# Designing a minibinder against a bacterial anti-sigma factor antagonist

The target, a bacterial anti-sigma factor antagonist: MEITRRESGNIVILDINGEIDLYNAPEIKDVIAKLIEEQKYYTIINLEKVSYIDSSGIGALISSLSNLKKYQGGLKIINVSGSARKVFELTKLTSFFEIFDNESEAVSAFK

The starting binder, 74 residues long: MSIQEVLEKLQELVEERGDYELVDKIEELRKSNGKYDFDKIADLQIEVFMVFHDDKEIMRILDQLIRAMLKEAQ

Predicted starting complex, target first:
């Protein structure tokens, strides 16, 4: 799993590539913790290139959202597709997370 | 593992962590006699995620639950 960091104003976009599982899910939490140390509280998670996500990956996203909310920030998700989308729909995470079809919509929703 | 077997194991693990309100909700789901309401299971999963997202053993059981539900949905 690789995570690439991009910025749009005060919003940080994390492009995740690969599978998110028990072994690599902590990397997501670590990146968010570093962003919080940098006083960056508005995060978009791009799942476009995520082929698979398990319960540990979902747990990491929930933990990260909770931590960002402590600083009046937030976490939004874009480009959920494939098997990850099936998991999100089955577990009702499509209603739990703020999910957008593209980066532009997610950026606008932080305003 | 079947949805029934996974829910039994989940209940055991949650009881060991002392969350008896959640235990009660799992028990209620298990009374469905093998006909599970996937919307109610999903609501339970979100509650378990909210409380136990750092618990590796419980997260593995939730993954088994998702896999069992995907099988049943076919």
């Amino acid at each position: 799993m690789e995570i690439t960091r991009r910025e749009s104003g005060n919003i940080v976009i994390l492009d995740i590539n690969g599978e998110i599982d028990l072994y690599n899910a902590p990397e997501i939490k670590d990146v968010i913790a570093k962003l919080i140390e940098e006083q960056k509280y508005y995060t978009i998670i791009n799942l476009e290139k995520v082929s698979y996500i398990d319960s540990s990956g979902i747990g990491a996203l929930i933990s990260s959202l909770s931590n960002l909310k402590k600083y009046q920030g937030g976490l939004k998700i874009i480009n959920v597709s494939g098997s990850a989308r099936k998991v999100f729909e089955l577990t009702k995470l499509t209603s739990f997370f703020e999910i957008f079809d593209n980066e532009s919509e997610a950026v606008s929703a932080f305003k | 593992m079947s949805i029934q077997e996974v829910l039994e194991k989940l209940q055991e693990l949650v009881e060991e962590r002392g969350d008896y309100e959640l235990v009660d909700k799992i028990e209620e789901l298990r009374k469905s006699n093998g006909k599970y309401d996937f919307d109610k299971i999903a609501d339970l999963q979100i509650e378990v995620f909210m409380v136990f997202h750092d618990d590796k053993e419980i997260m593995r059981i939730l993954d088994q639950l998702i896999r069992a539900m995907l099988k049943e949905a076919q």

The site is mostly helical. The target offers a hydrophobic surface that includes Ile58, Ile62, Val87, Leu90, Leu93 and Phe96, along with polar Ser55 and Thr91 and charged Lys29, Asp54 and Lys92. The binder meets it with helices 3 and 4 and the loop between them.

Each variant makes one substitution in the best design so far, the incumbent. All structures and effects on binding are a computer model's estimates, not measurements.

1. True or false: the M69R variant binds less tightly than the starting design. False; it is predicted to bind more tightly and becomes the incumbent. In helix 4, Met69 rests against the target's Leu90. Arginine keeps that contact and adds a hydrogen bond to the same residue's backbone, which probably outweighs the binder's Phe38 losing touch with that leucine.

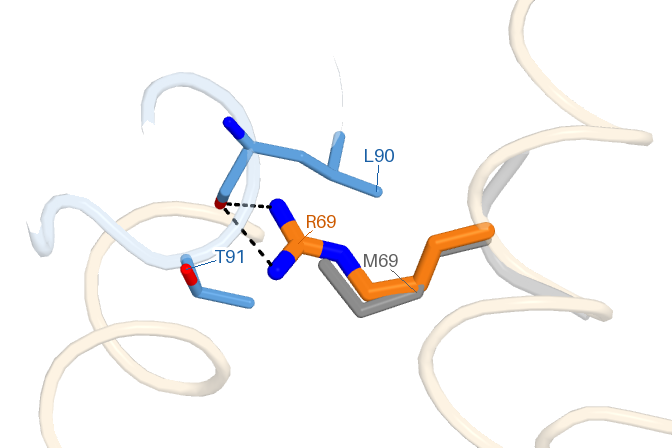
M69R beside target Leu90 and Thr91, with the old side chain gray, the new one orange and target residues blue. Dashes in these pictures mark polar contacts in a single prediction; the text goes by what most predictions agree on, which may be fewer bonds.

2. Does D63H bring about stronger binding than the incumbent's? No, predicted binding weakens. Asp63, in helix 4, hydrogen-bonds with the target's Ser55 but lies near the like-charged target Asp54. Histidine removes that repulsion, keeps the serine bonds and adds a bond to target Tyr52, so the contacts alone do not explain the loss.

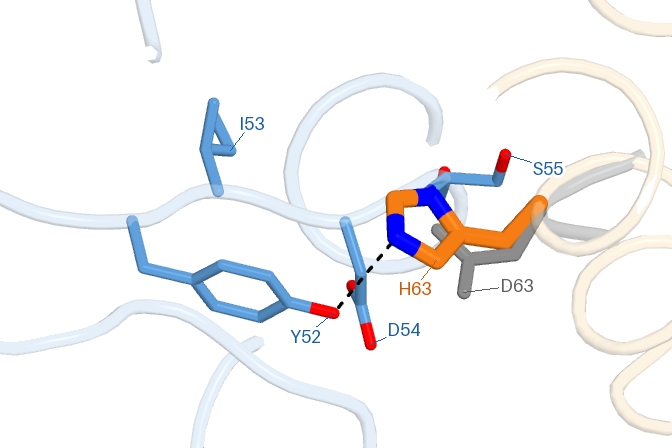
D63H with target Tyr52, Ile53, Asp54 and Ser55.

3. If we introduce F49P, does binding go down? Yes, it drops in the model. Phe49, in helix 3, lies against the target's Ser55, Ile58 and Ile62, while proline reaches only Gly59 and Ile62. Losing the aromatic ring and straining the helix probably cost more than a new hydrogen bond from binder His53 to target Ser63 returns.

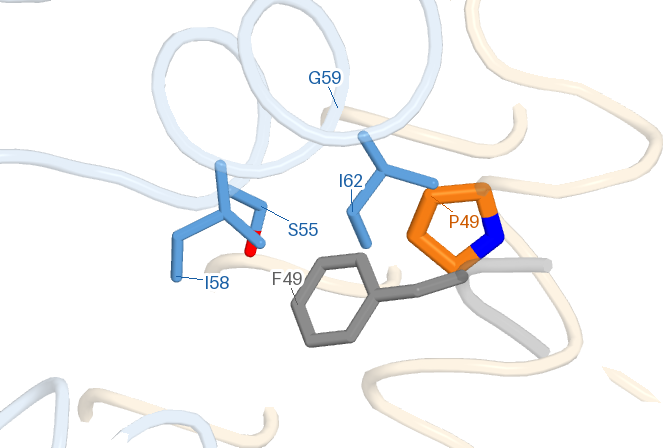
F49P with target Ser55, Ile58, Gly59 and Ile62.

4. Should H53S go into the design? It is optional; predicted binding is about the same, and the incumbent stays. The binder's loop residue His53 touches the target's Gly59, Ile62 and Ser63. Serine retains only the glycine contact, suggesting that the ring's extra reach adds little here.

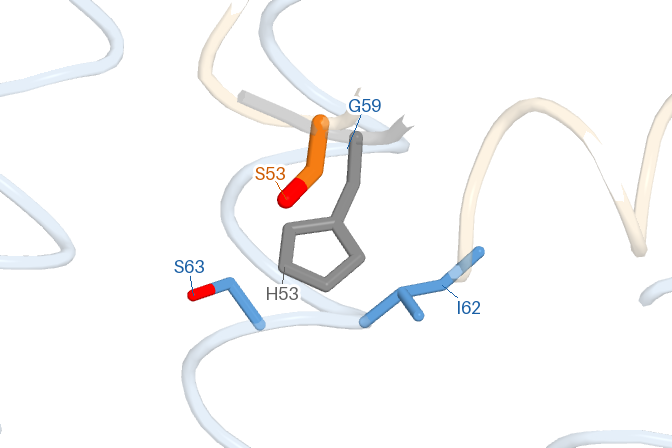
H53S with target Gly59, Ile62 and Ser63.

5. How does D63A alter recognition of the target? Modelled recognition worsens. Alanine gives up the aspartate's hydrogen bonds with target Ser55 and only grazes that residue. The backbone of binder Met59 picks up a bond to the serine, but apparently neither this nor the relief of charge repulsion makes up the difference.

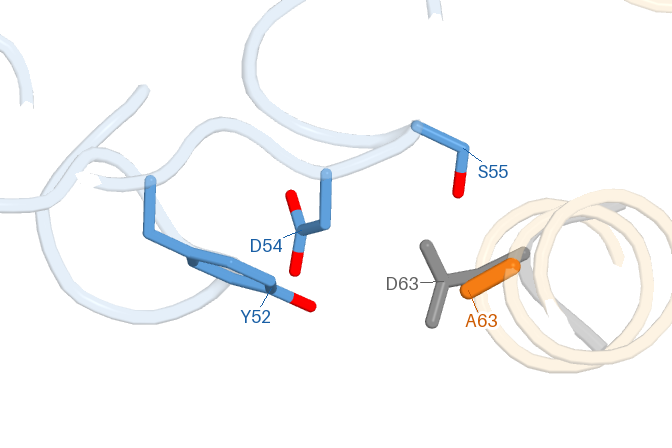
D63A with target Tyr52, Asp54 and Ser55.

6. True or false: F49W loosens binding relative to the incumbent. False; computed binding tightens, and the substitution is kept. Tryptophan preserves the phenylalanine's contacts, extends to the target's Gly59, Thr91 and Leu93, and hydrogen-bonds to the backbone of target Ser55. A larger ring with an NH donor seems well suited to this partly polar, partly hydrophobic patch. Nearby gains may help too: binder His53 and Asp63 form new hydrogen bonds to target Lys29 and Ser55, respectively, and binder Met59 meets target Ser56.

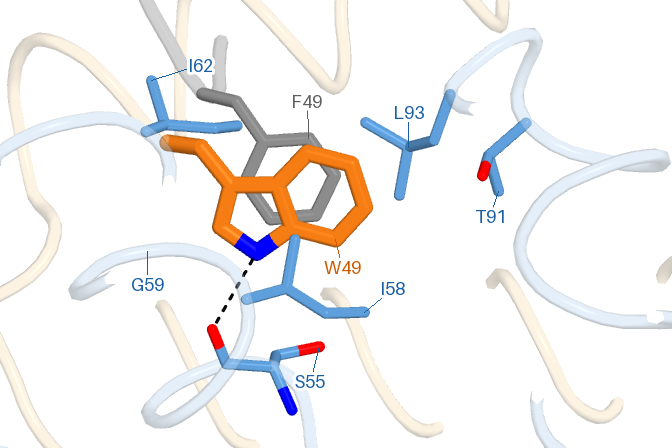
F49W with target Ser55, Ile58, Gly59, Ile62, Thr91 and Leu93.

7. Does A42S strengthen binding? Yes, stronger binding is predicted, making this the new incumbent. Ala42, in helix 3, sits against the target's Thr91 and Lys92. Serine holds both contacts and hydrogen-bonds to the backbone of target Leu90. The likely benefit is a polar link gained for very little added bulk.

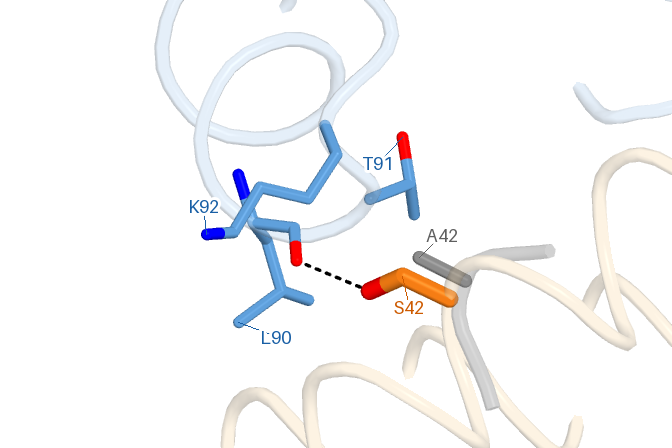
A42S with target Leu90, Thr91 and Lys92.

8. If we introduce S42R, does binding fall? Yes, it falls sharply in the prediction. Arginine keeps only the contact with target Lys92, itself positively charged, and loses the bond to target Leu90. Binder Asp63 also loses hydrogen bonds to target Ser55, suggesting that a long side chain here disturbs the wider interface.

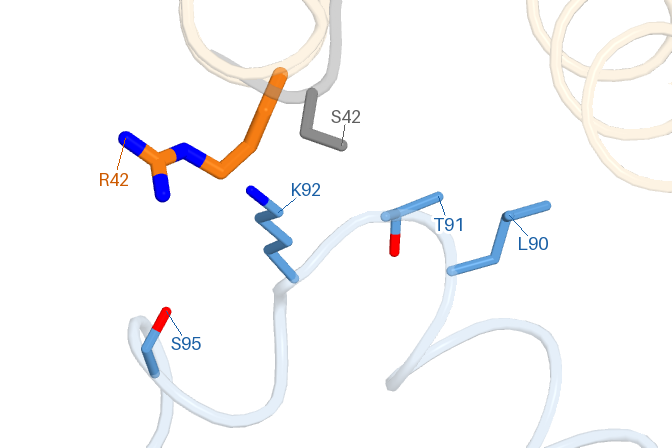
S42R with target Leu90, Thr91, Lys92 and Ser95.

9. Should S42H be carried forward? No; it is predicted to undermine binding severely. Histidine still touches the target's Lys92 and bonds to the backbone of Thr91, but sacrifices the serine's bond to Leu90 and its packing against Thr91. Together with the arginine result, this points to a space that suits only small residues.

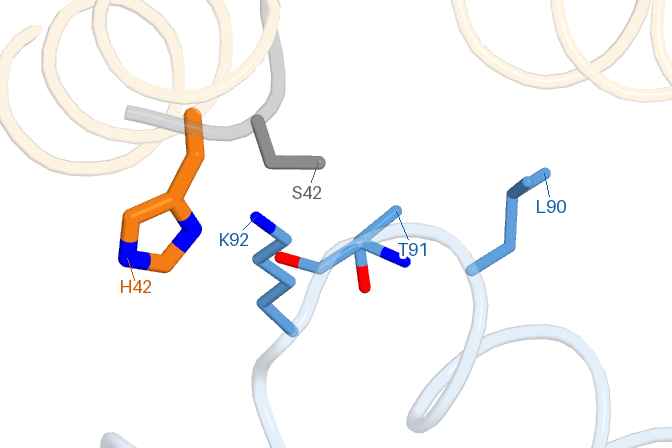
S42H with target Leu90, Thr91 and Lys92.

10. What does D63R do to recognition? It worsens in the model. Arginine turns the repulsion with target Asp54 into a salt bridge, but the aspartate's hydrogen bonds with target Ser55 vanish, and binder Ile66 parts from target Thr91. The original polar fit appears to be worth more than the charge pair.

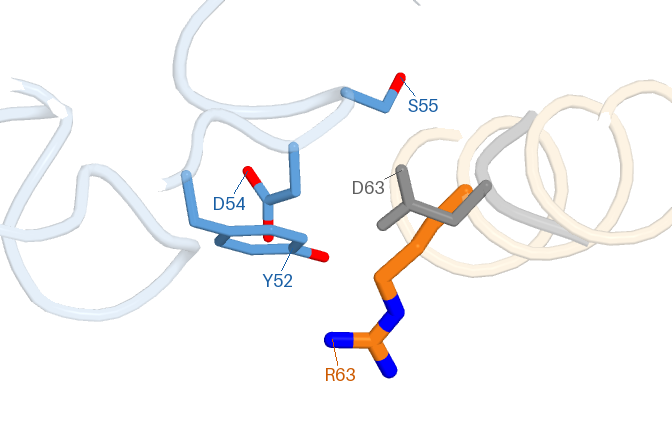
D63R with target Tyr52, Asp54 and Ser55.

11. True or false: the D63M variant binds less tightly than the incumbent. True, according to the prediction. Methionine leans on the target's Asp54 but loses every interaction that the aspartate makes with target Ser55. A flexible nonpolar chain seems a poor replacement for a carboxylate here.

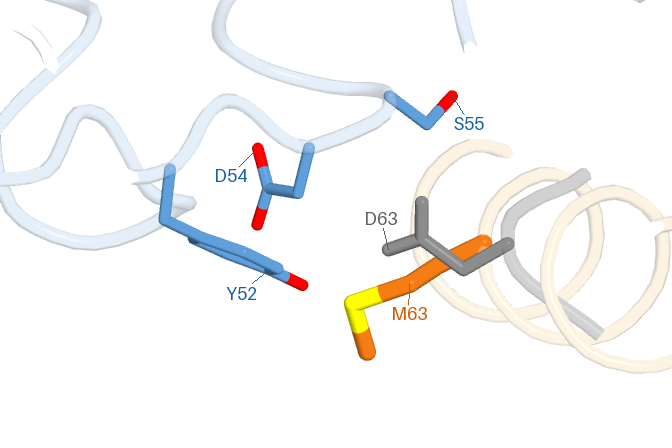
D63M with target Tyr52, Asp54 and Ser55.

12. Does D54V produce stronger binding? No, binding is expected to weaken. The binder's own Asp54, in the connecting loop, forms a salt bridge with the target's Lys29, which valine hardly reaches. Losing that charge pair is the likely cause, although binder Ile66 also loses contact with target Thr91.

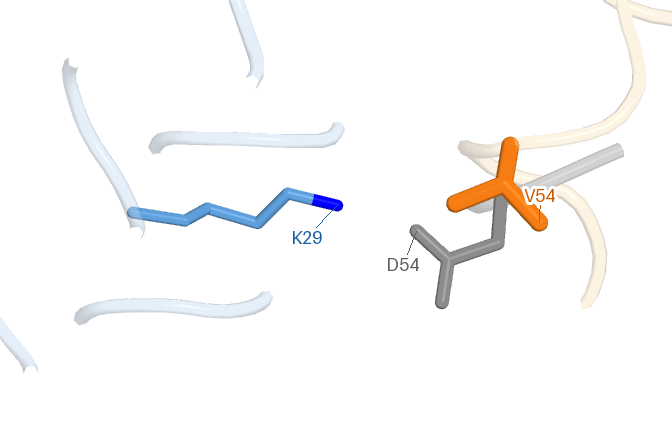
D54V with target Lys29.

13. If we make L62Q, does binding go down? No, predicted binding goes up, and this variant takes over as incumbent. At this helix 4 position, leucine and glutamine alike only brush the target's Ser55. The only other change is that binder Ile66 leaves target Thr91, so the contacts leave the gain unexplained.

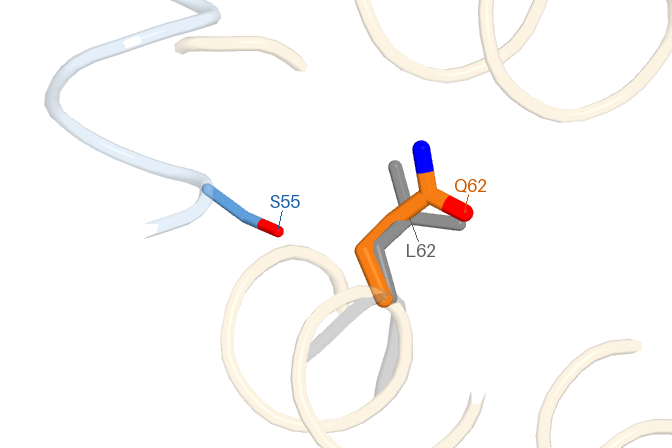
L62Q with target Ser55.

14. Does W49R belong in the design? No; it greatly weakens computed binding. Arginine hydrogen-bonds to the target's Ser55 and still meets Ile58 and Ile62, but lacks the tryptophan's bond to the target backbone and its reach to Gly59, Thr91 and Leu93. A slender charged chain probably cannot fill this largely hydrophobic space as a broad ring does.

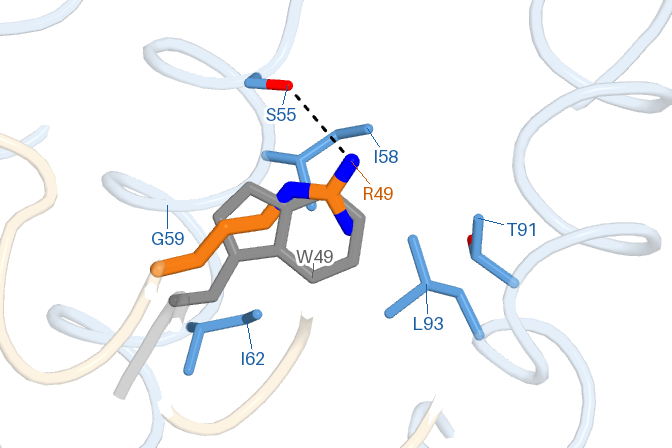
W49R with target Ser55, Ile58, Gly59, Ile62, Thr91 and Leu93.

15. How does Q62S change recognition? Predicted recognition worsens. Serine makes a hydrogen bond to target Ser55 that glutamine does not, but its neighbours rearrange. Binder Trp49 switches its bond from that target residue's backbone to its side chain, while binder Asp63 loses packing and a hydrogen bond there. The new bond may come at the expense of better ones.

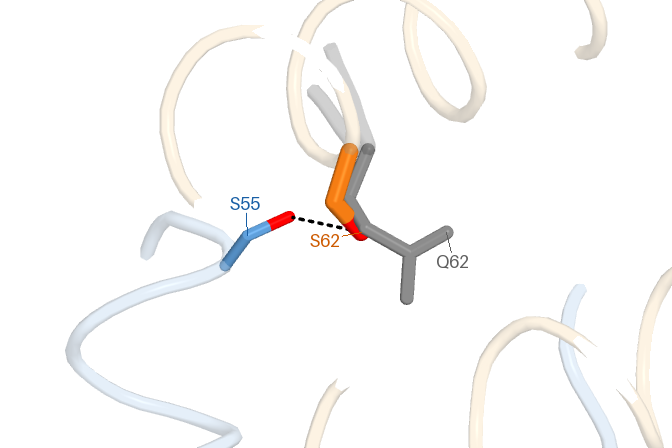
Q62S with target Ser55.

16. True or false: I46L weakens the binder's hold. False; modelled binding is roughly equal, and Ile46 stays. In helix 3, isoleucine contacts the target's Leu93 and Phe96, whereas leucine meets only Phe96. Either hydrophobic shape seems adequate.

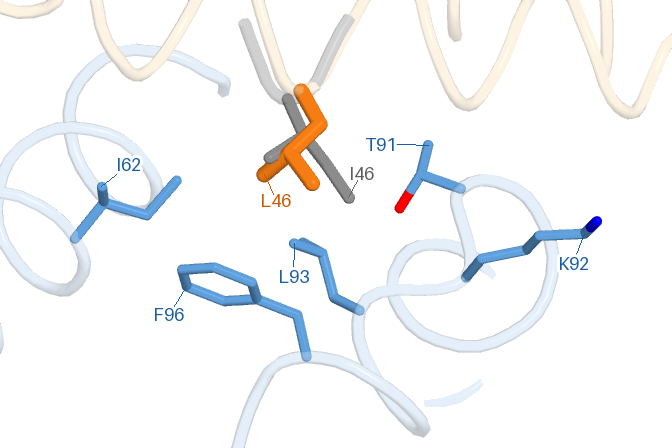
I46L with target Ile62, Thr91, Lys92, Leu93 and Phe96.

17. Does D43L lead to tighter binding? No; predicted binding about matches the incumbent's, so the substitution is not adopted. Asp43, in helix 3, forms a salt bridge with the target's Lys92, and leucine makes no lasting target contact. That bridge apparently contributes little, perhaps because water competes for both charges.

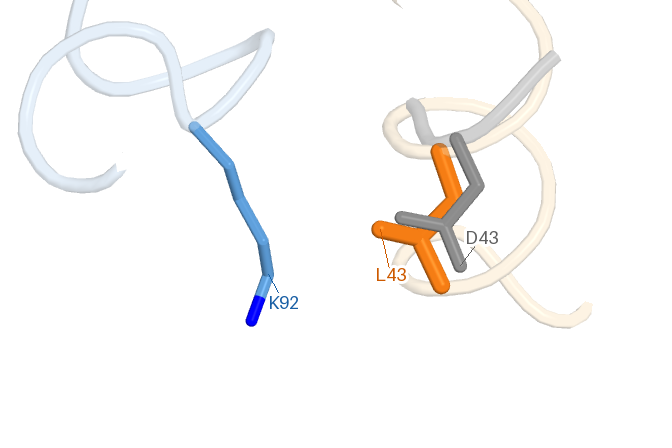
D43L with target Lys92.

18. If we introduce E21Y, does binding drop? No, it holds about steady in the model, and the incumbent stands. Position 21 lies in the binder's helix 2, where neither glutamate nor tyrosine has a steady contact with the target, which fits the lack of effect.

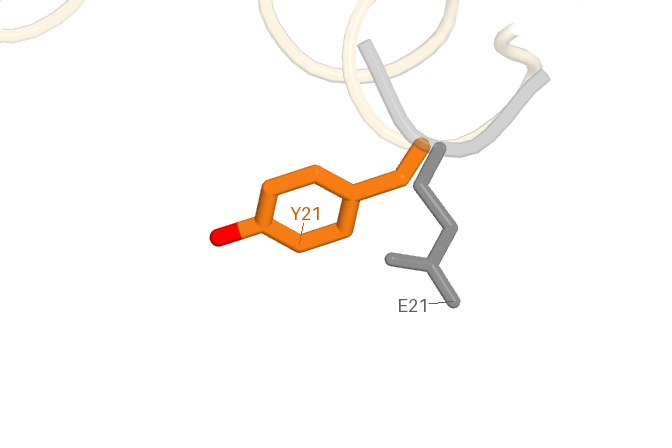
E21Y, with no target residue close enough to draw.

19. Should D63I join the design? No; it is predicted to damage binding badly. Isoleucine rests against the target's Asp54 and Ser55 but makes none of the aspartate's hydrogen bonds. A branched nonpolar group probably sits poorly among these polar partners, and a new contact between binder Arg60 and target Leu22 does not rescue it.

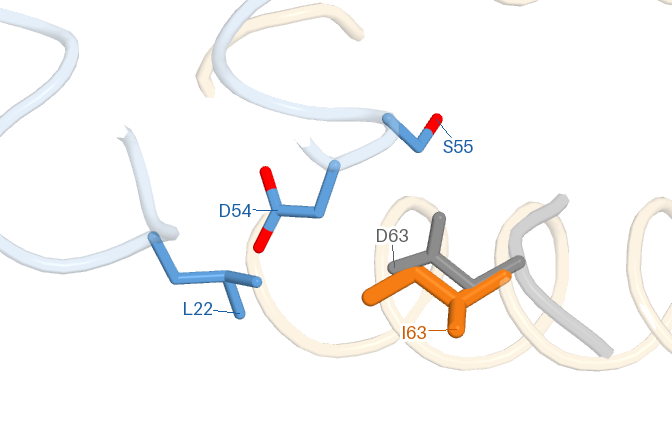
D63I with target Leu22, Asp54 and Ser55.

The best design carries A42S/F49W/L62Q/M69R. It is predicted to bind far better than the start, and its interface is modelled with confidence.

Its sequence: MSIQEVLEKLQELVEERGDYELVDKIEELRKSNGKYDFDKISDLQIEVWMVFHDDKEIMRIQDQLIRARLKEAQ

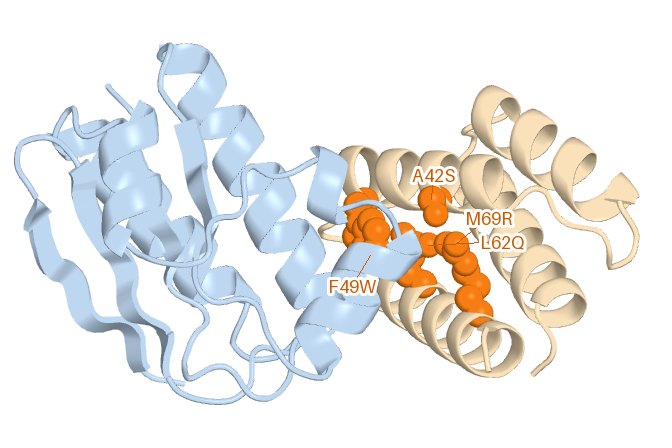
The final complex, with the target pale blue, the binder pale orange and the side chains that differ from the start as orange spheres.

So what does this target want from a binder? The predictions favor a broad aromatic side chain at binder position 49, with tryptophan best among those tried: it covers the target's hydrophobic patch and bonds to the backbone of target Ser55. At position 63 they favor aspartate over every replacement tried, despite the nearby negative charge, possibly because a compact carboxylate fits that same serine especially well.

Around the target's Leu90, they favor side chains that donate hydrogen bonds to its backbone, a small serine at binder position 42 and a long arginine at 69. An acidic residue at binder position 54 is preferred opposite target Lys29, and glutamine is preferred at 62 for reasons that remain unclear. Binder positions 21, 43, 46 and 53 each tolerate the substitution tried.

The predictions argue against bulk at 42, proline or arginine at 49, valine at 54, and trading the hydrogen bonds around the target's Ser55 for a new contact that looks attractive in isolation.